The target was 7,8-dihydroneopterin aldolase from Eisenbacteria bacterium.

Target sequence: MDRMSLVNMVLFPRLGVTEWEKEGVNKVALDLDLYLDMEAAAREDRMSATVDYSEVYTRVQEVSKVRKYHLIESLTHDIVQTVFESFPQVVRVVARLRKKNLPFDANLDHVEVSLDRSR

Starting nanobody (residues numbered sequentially along the chain): QVQLQESGGGLVQAGGSLRLSCAKSGRTSGYSVMGWFRQAPGKEREFVAAISLLIGETNYADSVKGRFTILRDKGMNTAYLQMNSLEPEDTAVYYCAAGSILGVSLEEYEFWGQGTQVTVSS

Predicted complex (target, then binder):
Amino acid sequence: MDRMSLVNMVLFPRLGVTEWEKEGVNKVALDLDLYLDMEAAAREDRMSATVDYSEVYTRVQEVSKVRKYHLIESLTHDIVQTVFESFPQVVRVVARLRKKNLPFDANLDHVEVSLDRSR
Amino acid sequence: QVQLQESGGGLVQAGGSLRLSCAKSGRTSGYSVMGWFRQAPGKEREFVAAISLLIGETNYADSVKGRFTILRDKGMNTAYLQMNSLEPEDTAVYYCAAGSILGVSLEEYEFWGQGTQVTVSS
Repeated sequence: MDRMSLVNMVLFPRLGVTEWEKEGVNKVALDLDLYLDMEAAAREDRMSATVDYSEVYTRVQEVSKVRKYHLIESLTHDIVQTVFESFPQVVRVVARLRKKNLPFDANLDHVEVSLDRSR
Repeated sequence: QVQLQESGGGLVQAGGSLRLSCAKSGRTSGYSVMGWFRQAPGKEREFVAAISLLIGETNYADSVKGRFTILRDKGMNTAYLQMNSLEPEDTAVYYCAAGSILGVSLEEYEFWGQGTQVTVSS
């Protein structure tokens, strides 16, 4: 299955419940793999036959801001659902969301949530 | 610019129902939240309900929970407010609003419709 990936998309979601959790401290990074058949678009050099990745980027940015999220799992879930609802040609999504700024003193690079969903 | 067109207001007897509709047109990217506010004579405009067109999440004012339902039309830029079990205190001008955040405050909504009158008689 052909794949389009948006790699290391930086988001500033509304996370957590404390006053110190300002937009800048809620930085996360997203890898988004979109599985679709790209043969027609590639053969015919036609935008209408593929997913517009700028629209994917815009929709994901909007989802990250639309509400406060308490869990990065919930944000990742809403991202996946929005992709399926907005881009009917996408048959599978793998979303990997990474958060480095953790609420505890941790000796690790980041926490990553990975959701893999098919229609 | 985002443009909002409301419809569905009117006169109804207590206990009755109305459905309000709001269609969003123009530049719609980034303004995926649609909400309803209302203003009774001599009162401040107050939050009623909101929905995200992207994720379907909703918020309701306590005074309308269980009686009002906000709905979205998938793929369309339209929100509906189904108002059941209407009471005289629901009488107000109802305003459609659009914004980026699923919030309950007026300041979170950048674009506003002209309003539609809902009158509930006893």

All structures here were computed, and every effect on binding comes from a calculation on the modelled interface rather than from an experiment.

## Design 1: L106A

Swapping L106 for alanine left predicted binding essentially unchanged. This CDR3 position made no consistent contact with the target as either residue, so shortening the side chain took nothing from the interface. The starting nanobody remained the template, the best design so far and the base for the next swap.

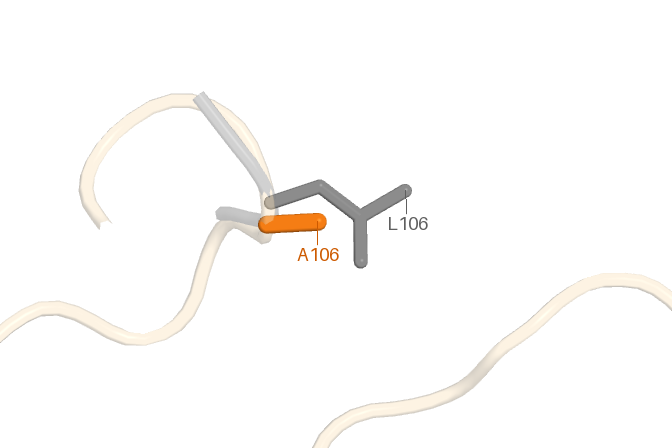
L106A, with the old side chain in gray and the new one in orange; target residues, blue in these close-ups, are too distant to appear here. Each close-up shows one of several predicted models, with close polar atoms joined by dashes; the text follows the consensus of the predictions, so the two can differ.

## Design 2: S32D

S32D, in CDR1, was expected to reduce affinity sharply. The serine had only grazed target V66, and with aspartate the complex could not be modelled with confidence. Aspartate is larger and negatively charged, and may have been poorly tolerated beside the target's nonpolar V66 and acidic E62. Serine was retained.

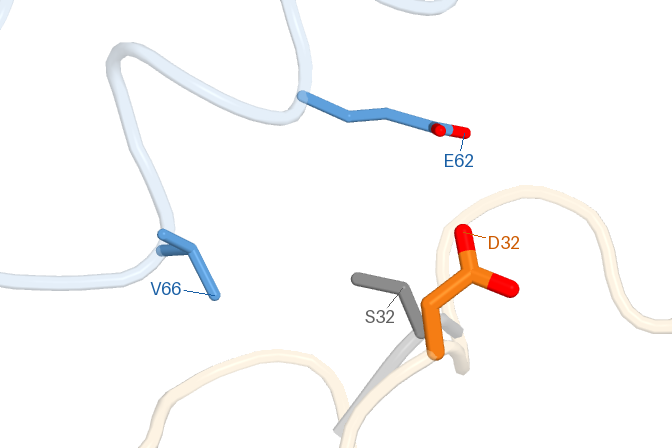
S32D, shown with target residues E62 and V66.

## Design 3: Y31R

With Y31R, also in CDR1, predicted affinity stayed about where it was. Neither tyrosine nor arginine engaged the target in any lasting way, so the added positive charge had no steady partner across the interface. The template kept Y31.

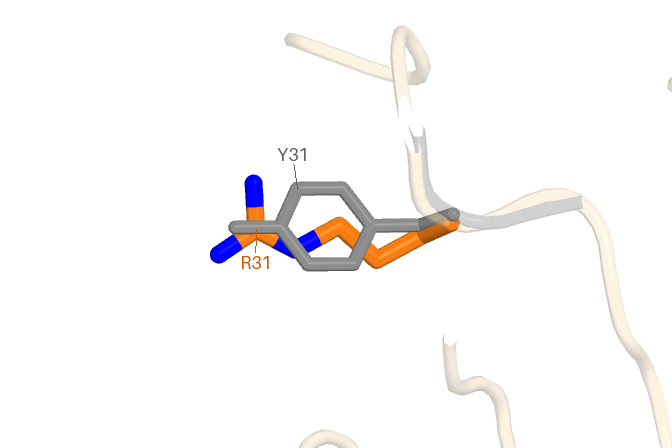
Y31R, with no target residue near enough to be drawn.

## Design 4: L102F

Predicted binding was weaker after the CDR3 swap L102F. The backbone of L102 had formed a hydrogen bond with the backbone of target V66, whereas the phenylalanine design had no reliable docked arrangement. Backbone pairing requires the two chains to approach closely, and a rigid aromatic ring may have fitted that space less well than leucine. The swap was dropped.

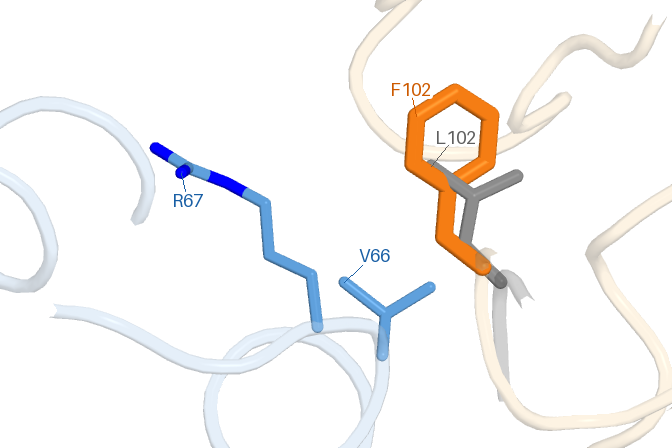
L102F, shown with target residues V66 and R67.

## Design 5: I101Y

I101Y, in CDR3, improved predicted binding. Isoleucine had made only glancing contact with the target's R14, K65 and V66, while tyrosine packed against R14, V66 and R67. These three are loop residues, and they suit an aromatic partner: a flat ring can lie against both a valine and the long side chains of arginines. The greater reach and surface of tyrosine probably explained the gain. This design became the template.

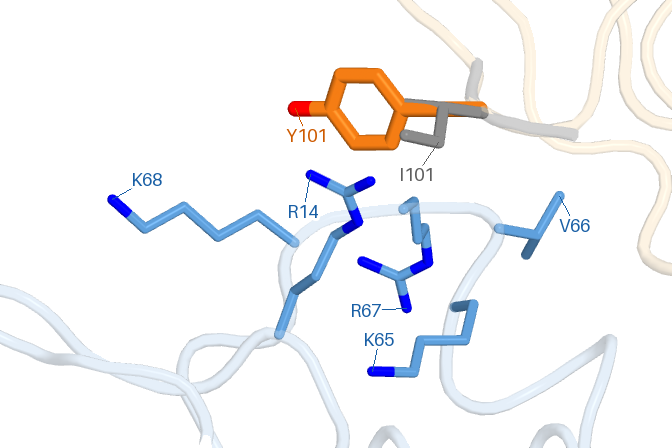
I101Y, shown with target residues R14, K65, V66, R67 and K68.

## Design 6: S32Y

Predicted affinity fell steeply with S32Y. In place of serine's light touch on target V66, there was no trustworthy model of the complex. Since both an acidic and an aromatic replacement had this effect, the simplest inference was that position 32 had little room for anything larger than serine. The template was left as it was.

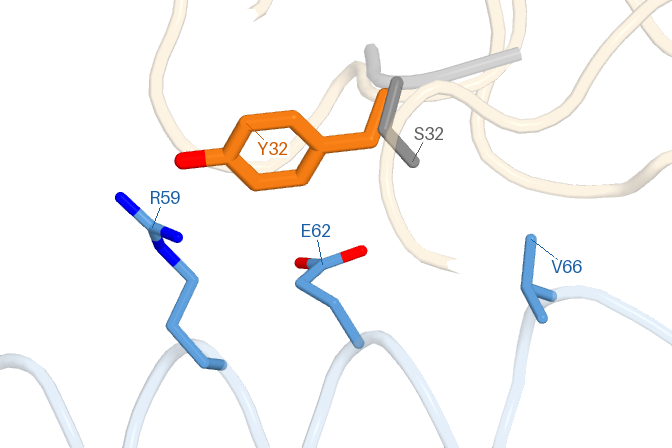
S32Y, shown with target residues R59, E62 and V66.

## Design 7: L102S

The L102S swap was expected to hurt binding. Serine preserved the backbone hydrogen bond to target V66, and the nanobody's V33 gained packing against that same residue, so the contacts did not readily explain the loss. Leucine's side chain may have helped by shielding the hydrogen bond from water or by steadying the loop. L102 stayed.

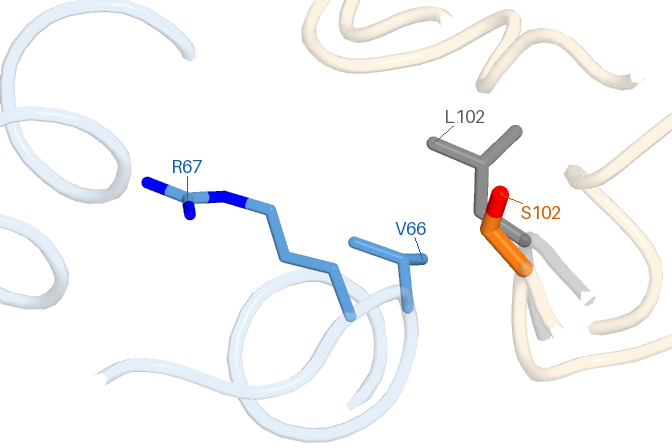
L102S, shown with target residues V66 and R67.

## Design 8: Y101Q

Y101Q reduced predicted binding. Glutamine formed a hydrogen bond to target R14 but gave up the tyrosine's packing on R14, V66 and R67. Elsewhere, the nanobody's L54 picked up contact with target V63. An exposed hydrogen bond competes with water and often yields little, which may be why it did not make up for the broad contact of a ring. Y101 was carried forward.

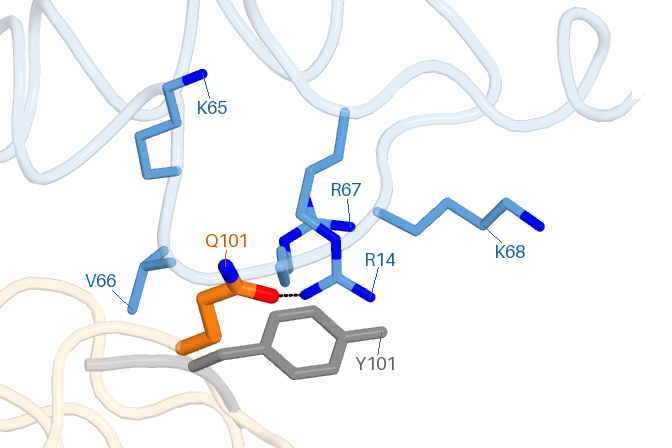
Y101Q, shown with target residues R14, K65, V66, R67 and K68.

## Design 9: S52Y

In CDR2, S52Y was expected to enhance affinity. Serine had scarcely reached target V66, but tyrosine packed on both V66 and the helix residue V63, covering a small hydrophobic patch.

The neighboring contacts rearranged as well. The nanobody's I55 left the two valines and gained packing on target Q81 and T82, its E57 formed a salt bridge with target R67, and its L54 stopped packing on target E62. The tyrosine seemed to take over the valine patch from I55, and the benefit may have come from this whole rearrangement. The design, carrying S52Y+I101Y, became the template.

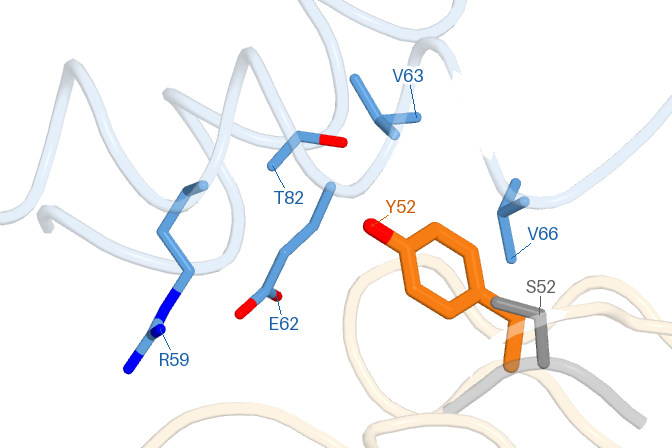
S52Y, shown with target residues R59, E62, V63, V66 and T82.

## Design 10: L102E

Predicted binding was much weaker with L102E. Leucine's backbone hydrogen bond to target V66 gave way to a complex that could not be placed with any confidence. Although target R67 was nearby, a negative charge brought no predicted benefit. Taken with the phenylalanine and serine results, this suggested that the position preferred a medium-sized aliphatic side chain. The swap was discarded.

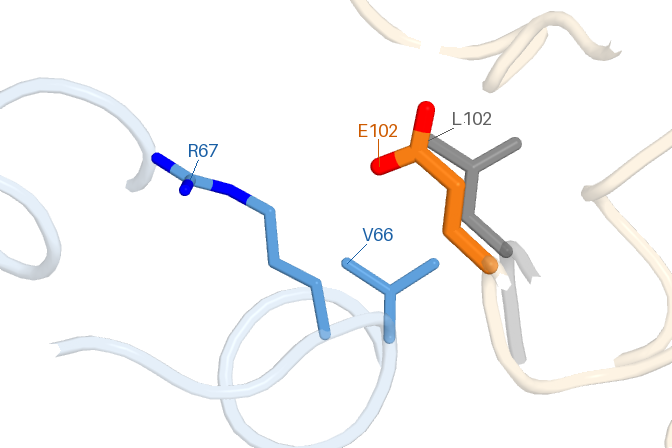
L102E, shown with target residues V66 and R67.

## Design 11: L54I

Predicted affinity rose with the CDR2 swap L54I. In the template, leucine had lain loosely near the target's R59, E62, T82, E85 and S86, while isoleucine packed against R59 and T82. The nanobody's Y52 also gained a hydrogen bond to target E62, and the backbone of its G30 lost one to the same residue.

The two side chains are equal in size, but isoleucine branches closer to the backbone. That shape probably sat better against these helix residues and may have helped position Y52. L54I was added to the template.

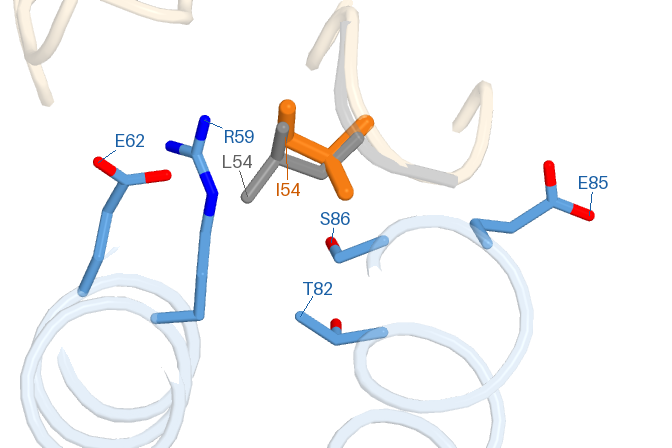
L54I, shown with target residues R59, E62, T82, E85 and S86.

## Design 12: I55T

I55T, next along CDR2, greatly reduced predicted binding. Isoleucine had packed on the helix residues D78, Q81 and T82 of the target. Threonine engaged only Q81, through packing and a backbone hydrogen bond. The nanobody also lost the hydrogen bond from Y52 to target E62 and the packing of I54 on target R59.

An unfavorable approach between the nanobody's E57 and target D78, both negative, disappeared, but that did not compensate. Although the target residues here are polar, their carbon atoms offer a packing surface, which the smaller threonine apparently covered poorly. I55 was kept.

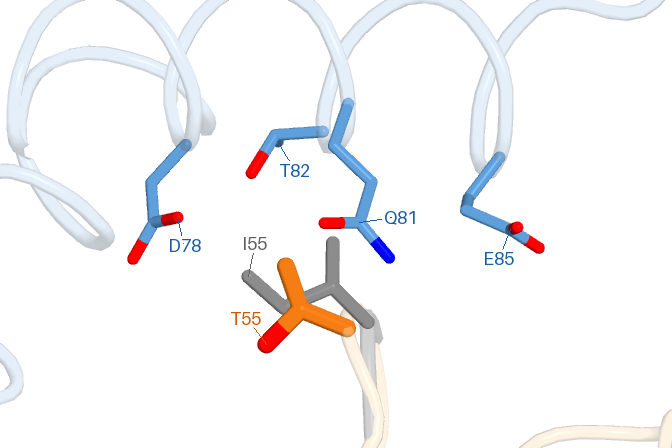
I55T, shown with target residues D78, Q81, T82 and E85.

## Design 13: Y52L

Y52L was expected to hurt binding badly. Tyrosine had packed on target V63 and V66 and hydrogen-bonded to E62, whereas leucine kept only the V66 contact. A hydrogen bond that the nanobody's S32 made to E62 in the template was lost too. Hydrophobicity alone seemed insufficient here, as leucine has neither the reach of the ring nor its hydroxyl. The template retained Y52.

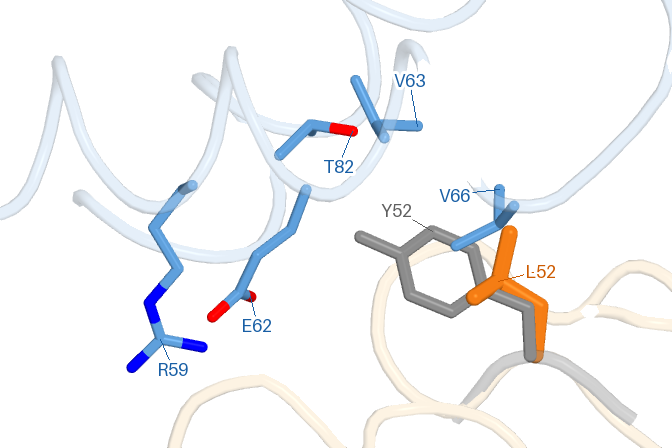
Y52L, shown with target residues R59, E62, V63, V66 and T82.

## Design 14: S29H

The CDR1 swap S29H made no appreciable difference to predicted binding. Serine had no persistent contact with the target, and histidine merely brushed target T58. So light a touch at the edge of the interface apparently added little, and the swap was not adopted.

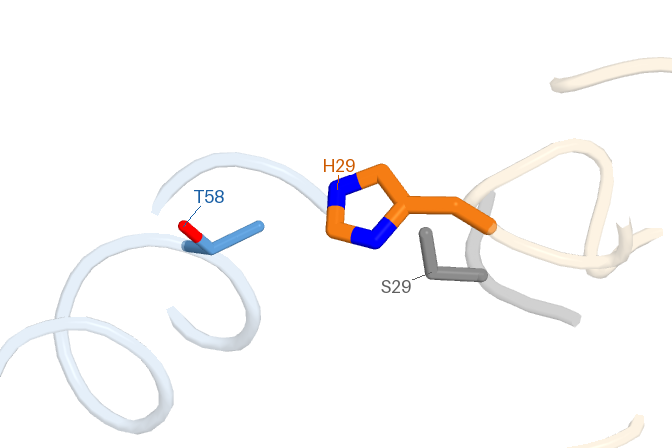
S29H, shown with target residue T58.

## Design 15: Y52Q

With Y52Q, predicted affinity dropped sharply. Tyrosine's packing on target V63 and V66 and its hydrogen bond to E62 had no counterpart to compare, because the glutamine design yielded no dependable model of the complex. Glutamine can donate a hydrogen bond but offers little nonpolar surface. Alongside the leucine result, this suggested that the site favored both features in one side chain, and Y52 stayed.

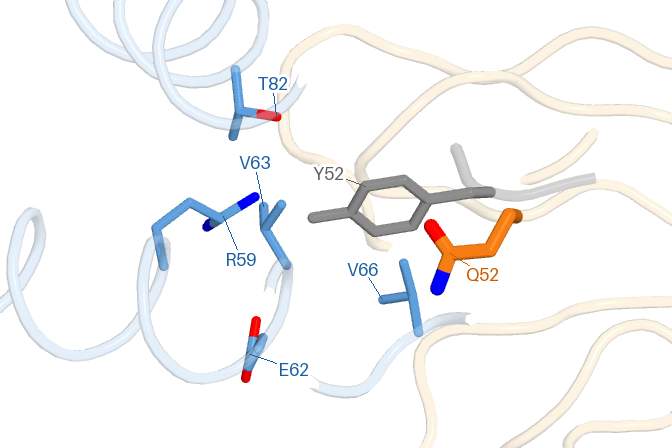
Y52Q, shown with target residues R59, E62, V63, V66 and T82.

## Design 16: I55V

I55V made predicted binding far weaker. Valine still packed on target Q81 but no longer on D78 or T82. The nanobody's S32 and Y52 both lost their hydrogen bonds to target E62, and its I54 came away from target R59.

Valine is nonpolar and only one carbon smaller than isoleucine, so the similar result with threonine probably reflected lost length more than added polarity. The full isoleucine appeared to hold the surrounding contacts in place. The template was unchanged.

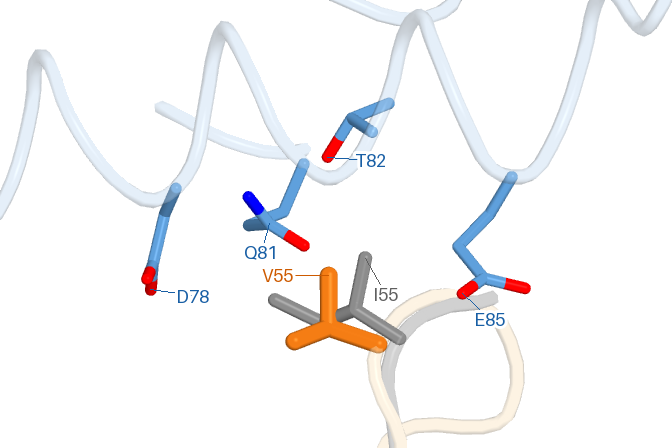
I55V, shown with target residues D78, Q81, T82 and E85.

## The resulting design

The best design overall was design 11, carrying S52Y+L54I+I101Y. Its predicted binding was far stronger than that of the starting nanobody, and its interface was modelled with confidence.

Final sequence: QVQLQESGGGLVQAGGSLRLSCAKSGRTSGYSVMGWFRQAPGKEREFVAAIYLIIGETNYADSVKGRFTILRDKGMNTAYLQMNSLEPEDTAVYYCAAGSYLGVSLEEYEFWGQGTQVTVSS

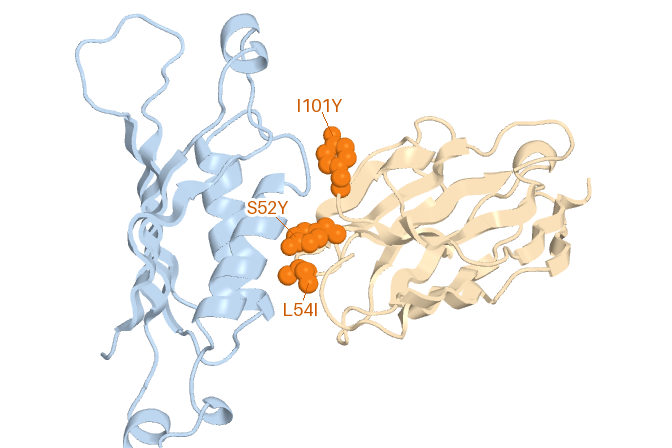
The whole final complex, with the target in pale blue, the nanobody in pale orange and the side chains that differ from the start as orange spheres.

## What the predictions favored

The modelled interface rested mainly on CDR2 against the target's helices and CDR3 against its loop residues. In CDR2, the predictions favored tyrosine at 52, covering target V63 and V66 while hydrogen-bonding to E62. They favored isoleucine at 54, against target R59 and T82, and again at 55, against D78, Q81 and T82. In CDR3, they favored tyrosine at 101, across target R14, V66 and R67, and leucine at 102, which paired with the V66 backbone and packed on R67. In CDR1, they favored a small serine at 32, hydrogen-bonded to target E62.

The nanobody's E57 formed a salt bridge with target R67 while lying close to the like-charged D78, and framework M76 packed on target E85, but neither position was varied. The swaps tried at 29, 31 and 106 made little predicted difference.

The predictions argued against enlarging S32, shortening I55, trading either interface tyrosine for a smaller side chain, or making position 102 aromatic, small and polar, or acidic. Even on this highly charged target, they favored close-fitting aromatic and aliphatic side chains over a new hydrogen bond gained at the cost of packing.